# Editing an antibody Fv against colicin D

The binder covers a surface of colicin D from Auraticoccus monumenti that combines strands, their neighbouring loops and short helical stretches. Nothing here is measured: a model predicts every structure and every effect on binding.

Target sequence: MVTSPHQVQKKFKHAGDFGIPGNYNKAKGEQYDRVLHDHVNAPTTTPIDGTYHREPVIHHLDTSTGLNVVTKPDGRFVTAWKFNSDQLRNVTTHGGL

Starting binder: VH: EVQLQQSGAELVRPGASVKLSCTGSGFTFSSYFMHWVKQRPEQGLEWIGRIFPGDGTAKYDPKFQGKATMTADTSSNTAYLQLSSLTSEDTAVYYCARPRIMAFEYWGQGTTLTVSS VL: DIVMTQSQKFMSTSVGDRVSVTCKASQNILYLVAWYQQKPGQSPKALIYSADVRASGVPDRFTGSGSGTDFTLTISNVQSEDLAEYFCQQTYTGPTTFGAGTKLELK

Here is the predicted structure of the unmutated complex.
Amino acid sequence: MVTSPHQVQKKFKHAGDFGIPGNYNKAKGEQYDRVLHDHVNAPTTTPIDGTYHREPVIHHLDTSTGLNVVTKPDGRFVTAWKFNSDQLRNVTTHGGL
Amino acid sequence: EVQLQQSGAELVRPGASVKLSCTGSGFTFSSYFMHWVKQRPEQGLEWIGRIFPGDGTAKYDPKFQGKATMTADTSSNTAYLQLSSLTSEDTAVYYCARPRIMAFEYWGQGTTLTVSS
Amino acid sequence: DIVMTQSQKFMSTSVGDRVSVTCKASQNILYLVAWYQQKPGQSPKALIYSADVRASGVPDRFTGSGSGTDFTLTISNVQSEDLAEYFCQQTYTGPTTFGAGTKLELK
Repeated sequence: MVTSPHQVQKKFKHAGDFGIPGNYNKAKGEQYDRVLHDHVNAPTTTPIDGTYHREPVIHHLDTSTGLNVVTKPDGRFVTAWKFNSDQLRNVTTHGGL
Repeated sequence: EVQLQQSGAELVRPGASVKLSCTGSGFTFSSYFMHWVKQRPEQGLEWIGRIFPGDGTAKYDPKFQGKATMTADTSSNTAYLQLSSLTSEDTAVYYCARPRIMAFEYWGQGTTLTVSS
Repeated sequence: DIVMTQSQKFMSTSVGDRVSVTCKASQNILYLVAWYQQKPGQSPKALIYSADVRASGVPDRFTGSGSGTDFTLTISNVQSEDLAEYFCQQTYTGPTTFGAGTKLELK
């Protein structure tokens, strides 16, 4: 997975789902970047080919927590958040959000 | 049409190493995880691990750490499984498989490895 | 690791019958099970994933059900080409693991 500081900051609004509370700062952005990489590389994470806003993506989903990290097919980070039950079912059934 | 073509059967001596291959066509090879699965008649199907050819990142079942090494070459659309320090327990059919959503929908034809003295 | 148990190694049936293959997970895996068919000398073929979703090109006579720990693959109106081995797989967490298989054979 490839991240940029700009994209991490832009998508920081869901960092609380990953255990990083409060407003963005540079140190929290670097922490979030590490947490996102750890998530994608975790043995409990399942990569699922699918879509996000009708674009091809890979969902990096931990089904036990509902935590998901979205990347482009080339590995660029797009966004991340904790799924509700409908989102979990949709991704595991047809891969789409 | 998605196709996975595996290398031919191997007969090798204990203690040697072998490198099996899996060539993908009909999809963007660098953008899909490739999985490797071992099958023995009495032990069934065992997941070895997965590799993302786009960056070469691999994950292994702990049982195969040190035994198996997965690599990929995006220029040839080929994934490789190297097995080292071969024993009779490594005698099996080895499959590559590409997932679709929550199942392995595409399988190679399998490569039979026989480890014999 | 999550153990997937298929308690019956063999099941006998006749063409036209309805047969159910069972699989039990060692812990709750939600609905995250897949089913595969394998014939001698062939690669596995995906039938069902996420408990009840048919894979591409799979006939309607194959259905999946269950949640939690207990899962079932049901074959309605068994055909001669359905005589094969059937495996369940948990896709809930890594490493993914498979059942030992159930062979479906003619009476």

The prefixes H: and L: mark the binder's heavy and light chains, and residues without a prefix belong to the target. Numbering is sequential along each chain. Each mutant is compared with the parent sequence, meaning the best design so far.

## H:Tyr32 to Trp, L:Leu30 to Gln

Do these edits reduce binding to the target? Yes, predicted binding falls sharply.

The tryptophan in CDR-H1 rests against Asp49 as the tyrosine does, and the glutamine in CDR-L1 still only grazes Thr63 and Leu88. Elsewhere, L:Gly94 loses its backbone hydrogen bond with Pro43. Contacts at the edited sites do not explain the drop.

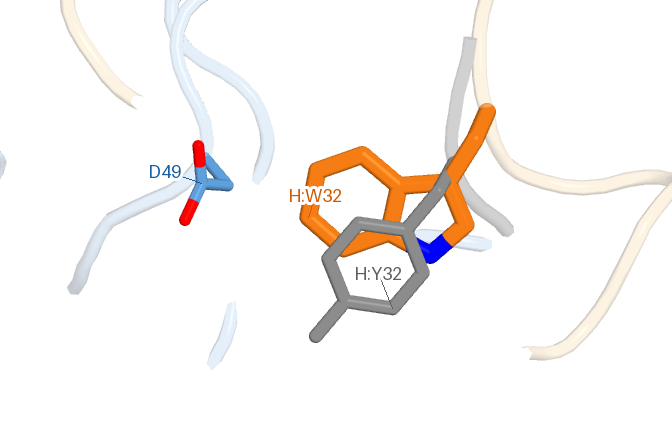
H:Tyr32 to Trp beside Asp49, with the old side chain gray, the new one orange and the target blue. The close-ups each come from a single predicted structure, whose polar contacts are dashed; the text goes by what most predictions agree on, which may be fewer bonds.

## H:Ile101 to Ser, L:Leu32 to Glu

Does this pair hurt or help? It hurts badly in the prediction, and the mutant cannot be placed reliably on the target.

In the parent sequence, H:Ile101 in CDR-H3 lies against the helical Thr92, Thr93 and His94, while L:Leu32 in CDR-L1 touches Thr63 and Thr92. A small polar residue and a charged one probably cannot replace that nonpolar packing.

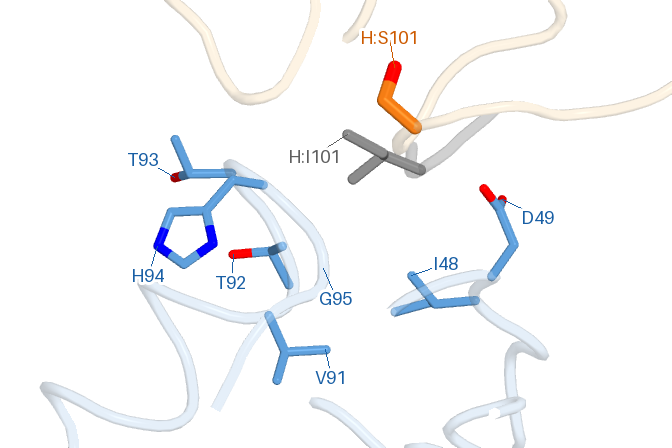
H:Ile101 to Ser, overlaid on the parent pose near Asp49, Thr92, Thr93 and His94.

## H:Thr57 to Ser, L:Leu32 to His, L:Tyr49 to Gly, L:Thr93 to Ser

Are these edits worth making? Probably not; binding is predicted to fall steeply, and no dependable pose emerges.

Both binder threonines only skim the target, so the other edits are likelier causes. Glycine removes the framework tyrosine that covers Thr93 and hydrogen-bonds to its backbone, while histidine brings a polar ring to the leucine's place beside Thr63 and Thr92.

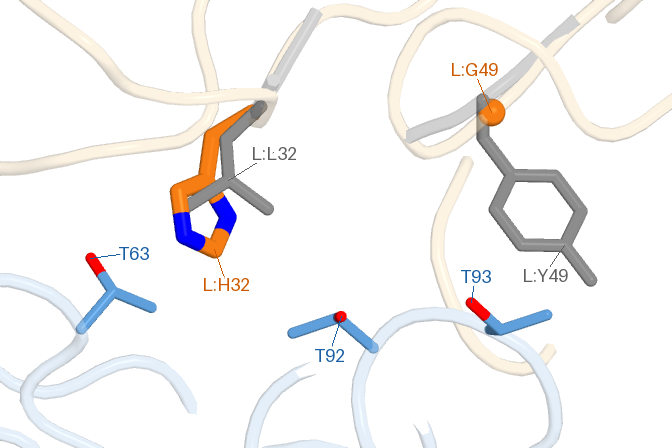
L:Leu32 to His and L:Tyr49 to Gly, overlaid on the parent pose near Thr63, Thr92 and Thr93.

## H:Tyr32 to Phe, L:Leu32 to Ala, L:Ser50 to Thr, L:Gly94 to Tyr

Is this mutant a stronger binder than the parent sequence? No, it is predicted to be much weaker, and its placement is uncertain.

Alanine shortens the side chain that reaches Thr63 and Thr92, and tyrosine may crowd CDR-L3 where glycine bonds to the Pro43 backbone. The other edits alter residues touching Asp49 and Thr92, so no single cause can be assigned.

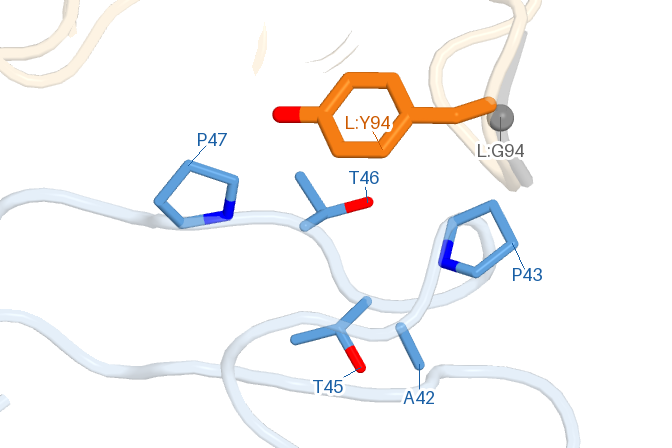
L:Gly94 to Tyr, overlaid on the parent pose near Ala42, Pro43 and Thr45.

## L:Leu30 to Thr, L:Leu32 to His

Do these CDR-L1 edits reduce binding? Yes, the computed loss is large.

L:Thr30 has no lasting contact, and L:His32 keeps Thr63 but lets go of Thr92. New contacts form with Asn41, Ala42 and Thr63, yet the heavy chain loses interactions with the strand residues Pro47, Asp49 and Ile58. This suggests that the whole Fv settles differently without the leucines.

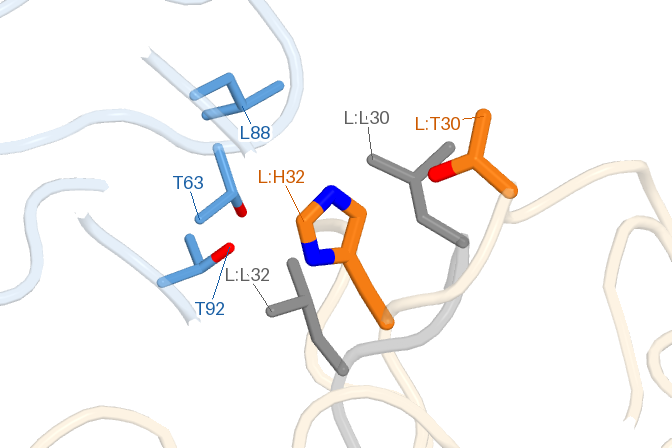
L:Leu32 to His and L:Leu30 to Thr with Thr63, Leu88 and Thr92.

## H:Met102 to Leu, L:Tyr92 to Phe

Do these edits hurt or help? They help predicted binding, and both enter the parent sequence.

H:Leu102 in CDR-H3 sits against Ile48 and Thr92, as methionine does. L:Phe92 in CDR-L3 keeps the packing against Thr63 and Ser64, and its hydrogen bond to Thr63 uses its backbone, so it needs no hydroxyl. H:Ile101 loses its backbone bond to Asp49. These contacts suggest why the edits are tolerated but leave the gain unexplained.

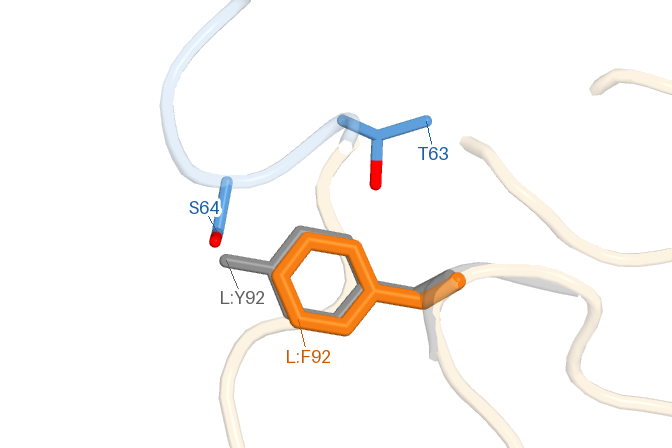
L:Tyr92 to Phe with Thr63 and Ser64.

## H:Thr28 to Ser, H:Leu102 to Pro, L:Asp52 to Ser, L:Phe92 to Tyr

Is this combination worth trying? Probably not; a large loss is predicted, with no trustworthy pose.

Proline may distort CDR-H3 where leucine meets Ile48 and Thr92. In CDR-L2, serine lacks the charge for the aspartate's salt bridge with Arg89. The other edits seem milder, since H:Thr28 has no stable contact and L:Tyr92 restores the starting residue.

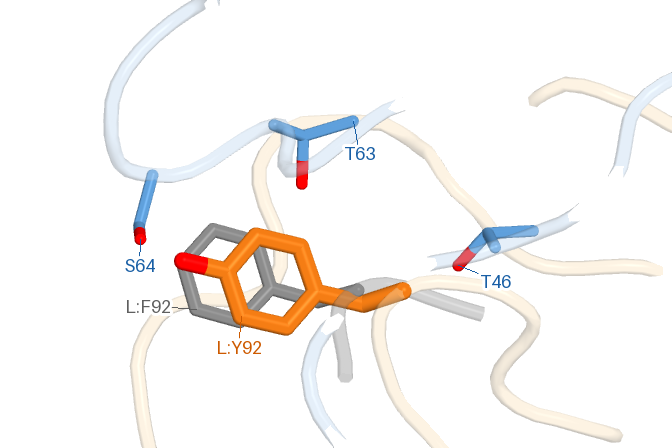
L:Phe92 to Tyr with Thr46, Thr63 and Ser64.

## H:Phe33 to Tyr, H:Pro99 to Ala

Does this mutant bind more strongly than the parent sequence? Yes, it is predicted to, and both edits carry forward.

The CDR-H1 ring stays against Pro47 and His60, and the tyrosine adds a hydrogen bond to His60. Alanine, like proline, only brushes Asp49, though it may relax CDR-H3. Either edit could contribute.

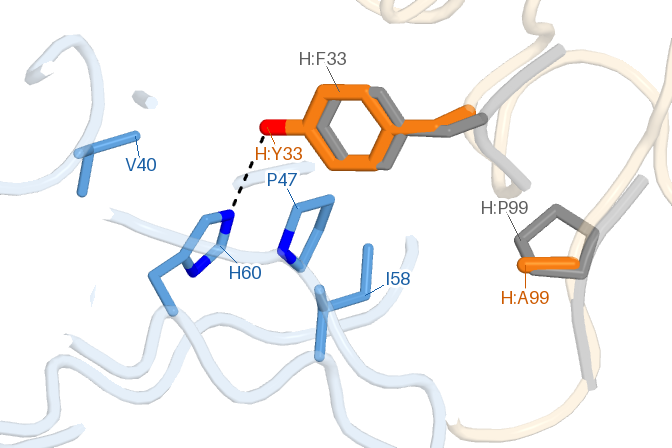
H:Phe33 to Tyr and H:Pro99 to Ala with Val40, Pro47, Ile58 and His60.

## H:Phe52 to Trp, H:Ile101 to Thr, L:Tyr31 to Trp, L:Leu32 to Asn

Does this set reduce binding? Yes, greatly in the model, which finds no convincing pose.

H:Ile101, L:Tyr31 and L:Leu32 all press against Thr92 in the parent sequence. Making the aliphatic residues polar while enlarging the ring plausibly disrupts that cluster. The bulkier H:Trp52 may also fit poorly against Ile58.

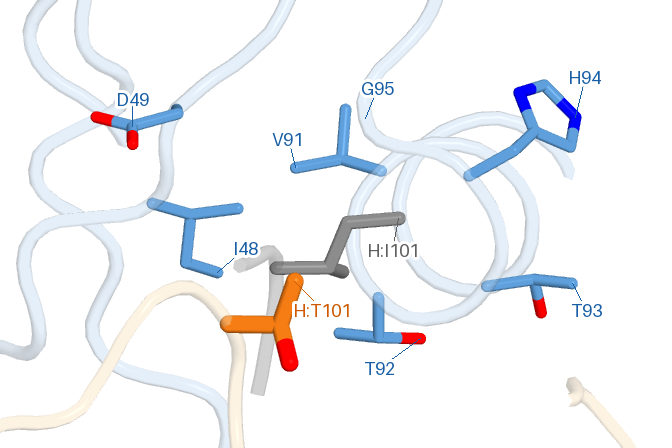
H:Ile101 to Thr with Ile48, Asp49, Thr92 and His94.

## L:Ser50 to Tyr, L:Asp52 to Gln

Do these CDR-L2 edits hurt or help? They hurt predicted binding severely.

Tyrosine trades serine's hydrogen bond to the Thr92 backbone for one to the Thr93 backbone, and it leans on Thr93. Neutral glutamine loses the Arg89 salt bridge, and the bond between L:Gly94 and Pro43 also disappears. The added packing, including H:Ile101 against Ile48, apparently cannot compensate.

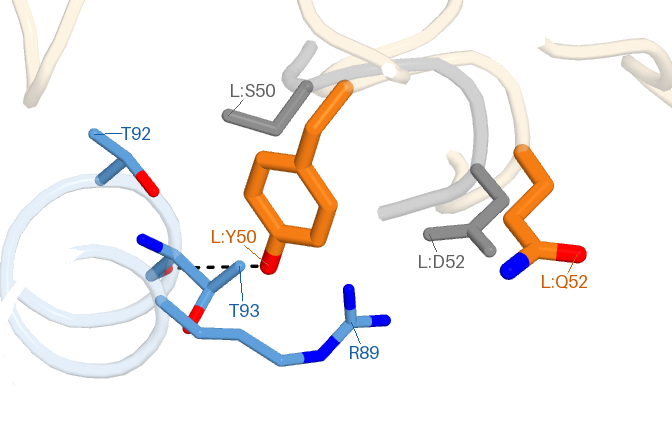
L:Ser50 to Tyr and L:Asp52 to Gln with Arg89, Thr92 and Thr93.

## L:Tyr31 to His, L:Tyr49 to Phe

Is replacing these tyrosines worthwhile? Not for binding; little change is expected, and the parent sequence stays.

Histidine keeps the Arg89 contact and the hydrogen bond to Thr92, though it packs less. Phenylalanine still covers Thr93 but cannot bond to its backbone, and H:Ile101 gains contact with Ile48. The hydroxyl of L:Tyr49 appears dispensable in this setting.

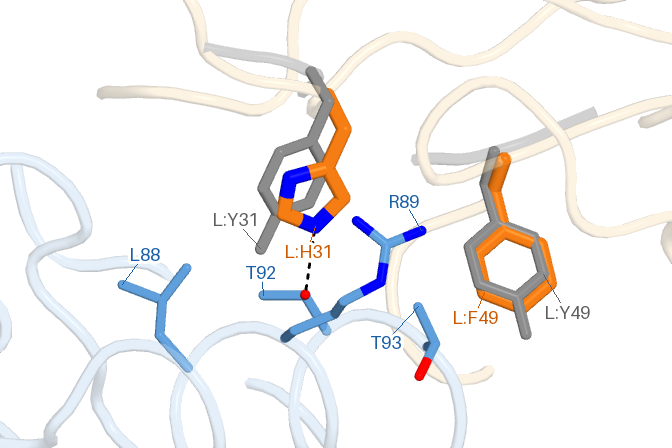
L:Tyr31 to His and L:Tyr49 to Phe with Leu88, Arg89, Thr92 and Thr93.

## H:Tyr33 to Met, H:Lys59 to Val, L:Phe92 to Leu, L:Gly94 to Ile

Is this mutant stronger than the parent sequence? No, its modelled binding is far weaker.

Methionine keeps Pro47 but loses His60, valine no longer reaches Pro43, and leucine only skims Thr63 and Ser64. Isoleucine preserves the backbone bond with Pro43 and adds packing there. Losing the broad aromatic faces may outweigh that addition, though no edit is isolated.

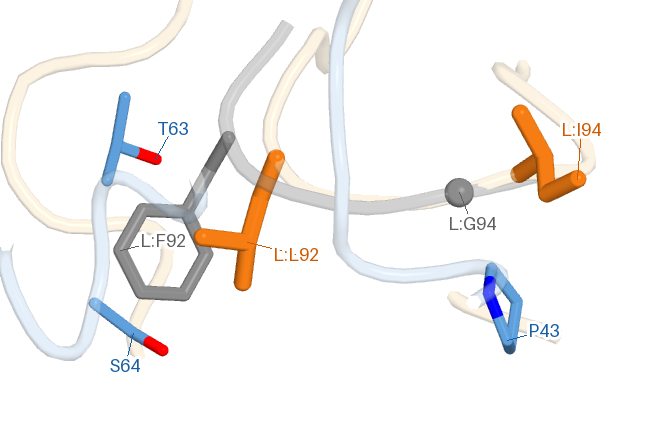
L:Phe92 to Leu and L:Gly94 to Ile with Pro43, Thr63 and Ser64.

## H:Ser30 to Ile, H:Leu102 to Asp, L:Ser50 to Thr, L:Thr91 to Asn

Do these edits reduce binding? Yes, by a wide predicted margin.

Aspartate loses Thr92 and puts a charge against nonpolar Ile48, probably at a cost in shedding water. L:Thr50 touches Thr92 without serine's hydrogen bond, L:Gly94 loses its bond with Pro43, and H:Ile30 remains marginal near Pro73. New hydrogen bonds, including one from the L:Asn91 backbone to Thr63, do not rescue the mutant.

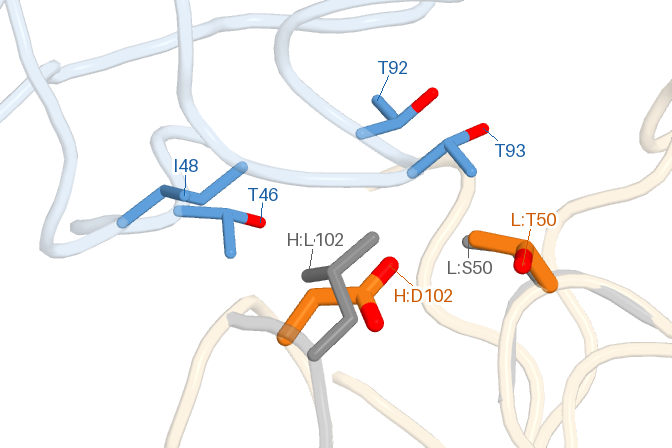
H:Leu102 to Asp and L:Ser50 to Thr with Thr46, Ile48, Thr92 and Thr93.

## H:Arg50 to Thr, H:Gly54 to Lys, L:Thr93 to Ser, L:Pro95 to Leu

Does this combination hurt or help? It helps in the prediction, and the mutant becomes the parent sequence.

In CDR-H2, threonine gives up arginine's contacts with Thr45 and Pro47, while H:Lys59 gains hydrogen bonds to the Val40 and Ala42 backbones. H:Lys54 reaches Asp74, whose opposite charge may suit it. H:Tyr33 loses its hydrogen bond to His60.

In CDR-L3, L:Leu95 rests on Pro43 and takes over the backbone bond from L:Gly94, while L:Ser93 stays peripheral. A better fit along this edge of the target may explain the gain, but the credit belongs to the set.

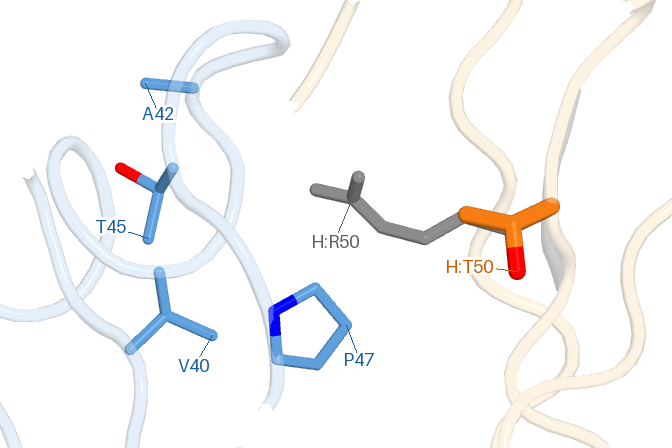
H:Arg50 to Thr with Val40, Ala42, Thr45 and Pro47.

## H:Leu102 to Met, L:Phe92 to Tyr

Is it worth restoring these starting residues? Not for binding; the prediction is about the same, so the parent sequence stands.

Methionine meets Ile48 and Thr92, and tyrosine meets Thr63 and Ser64, just as the residues they replace do. The earlier advantage of leucine and phenylalanine may depend on the surrounding sequence.

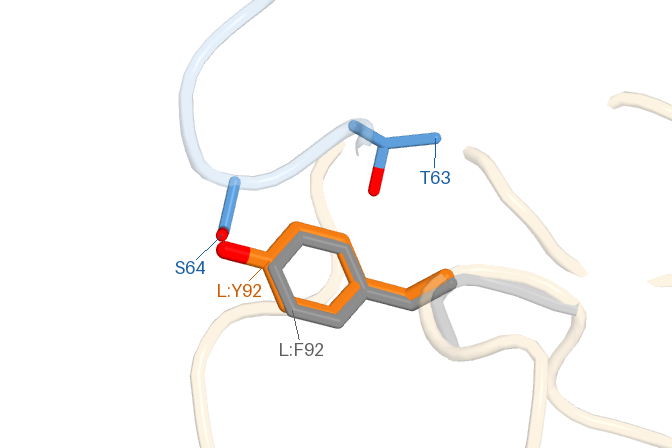
L:Phe92 to Tyr with Thr63 and Ser64.

## What this target wants from a binder

The best design carries H:Phe33 to Tyr, H:Arg50 to Thr, H:Gly54 to Lys, H:Pro99 to Ala, H:Met102 to Leu, L:Tyr92 to Phe, L:Thr93 to Ser and L:Pro95 to Leu. Its interface is modelled with confidence, and its predicted binding is far better than that of the starting binder.

Final binder: VH: EVQLQQSGAELVRPGASVKLSCTGSGFTFSSYYMHWVKQRPEQGLEWIGTIFPKDGTAKYDPKFQGKATMTADTSSNTAYLQLSSLTSEDTAVYYCARARILAFEYWGQGTTLTVSS VL: DIVMTQSQKFMSTSVGDRVSVTCKASQNILYLVAWYQQKPGQSPKALIYSADVRASGVPDRFTGSGSGTDFTLTISNVQSEDLAEYFCQQTFSGLTTFGAGTKLELK

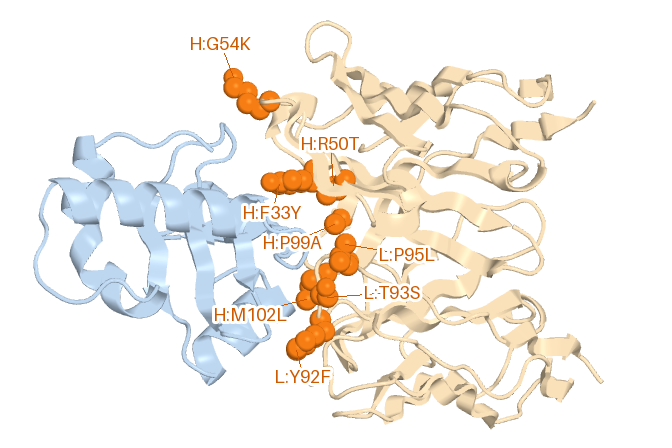
The final complex, with the target pale blue, the binder pale orange and side chains that differ from the start as orange spheres.

The predictions favor nonpolar packing around Thr92: isoleucine at H:101, leucine or methionine at H:102, and leucine at L:32. Beside that cluster, they favor a small hydrogen-bonding serine at L:50 and an aspartate at L:52 facing Arg89.

They also favor rings at H:33 against Pro47 and His60, at L:92 against Thr63 and Ser64, and at L:31 and L:49 along the helix. The rings seem to matter more than their hydroxyls. Toward the edges, the favored combination places H:Lys54 by Asp74, H:Lys59 by the target's backbone and L:Leu95 on Pro43.

The predictions argue against putting polar or charged residues or proline into the nonpolar cluster, shortening L:Leu32, enlarging L:Ser50 or removing the salt bridge. Because every mutant combines edits, these preferences are inferences about individual positions.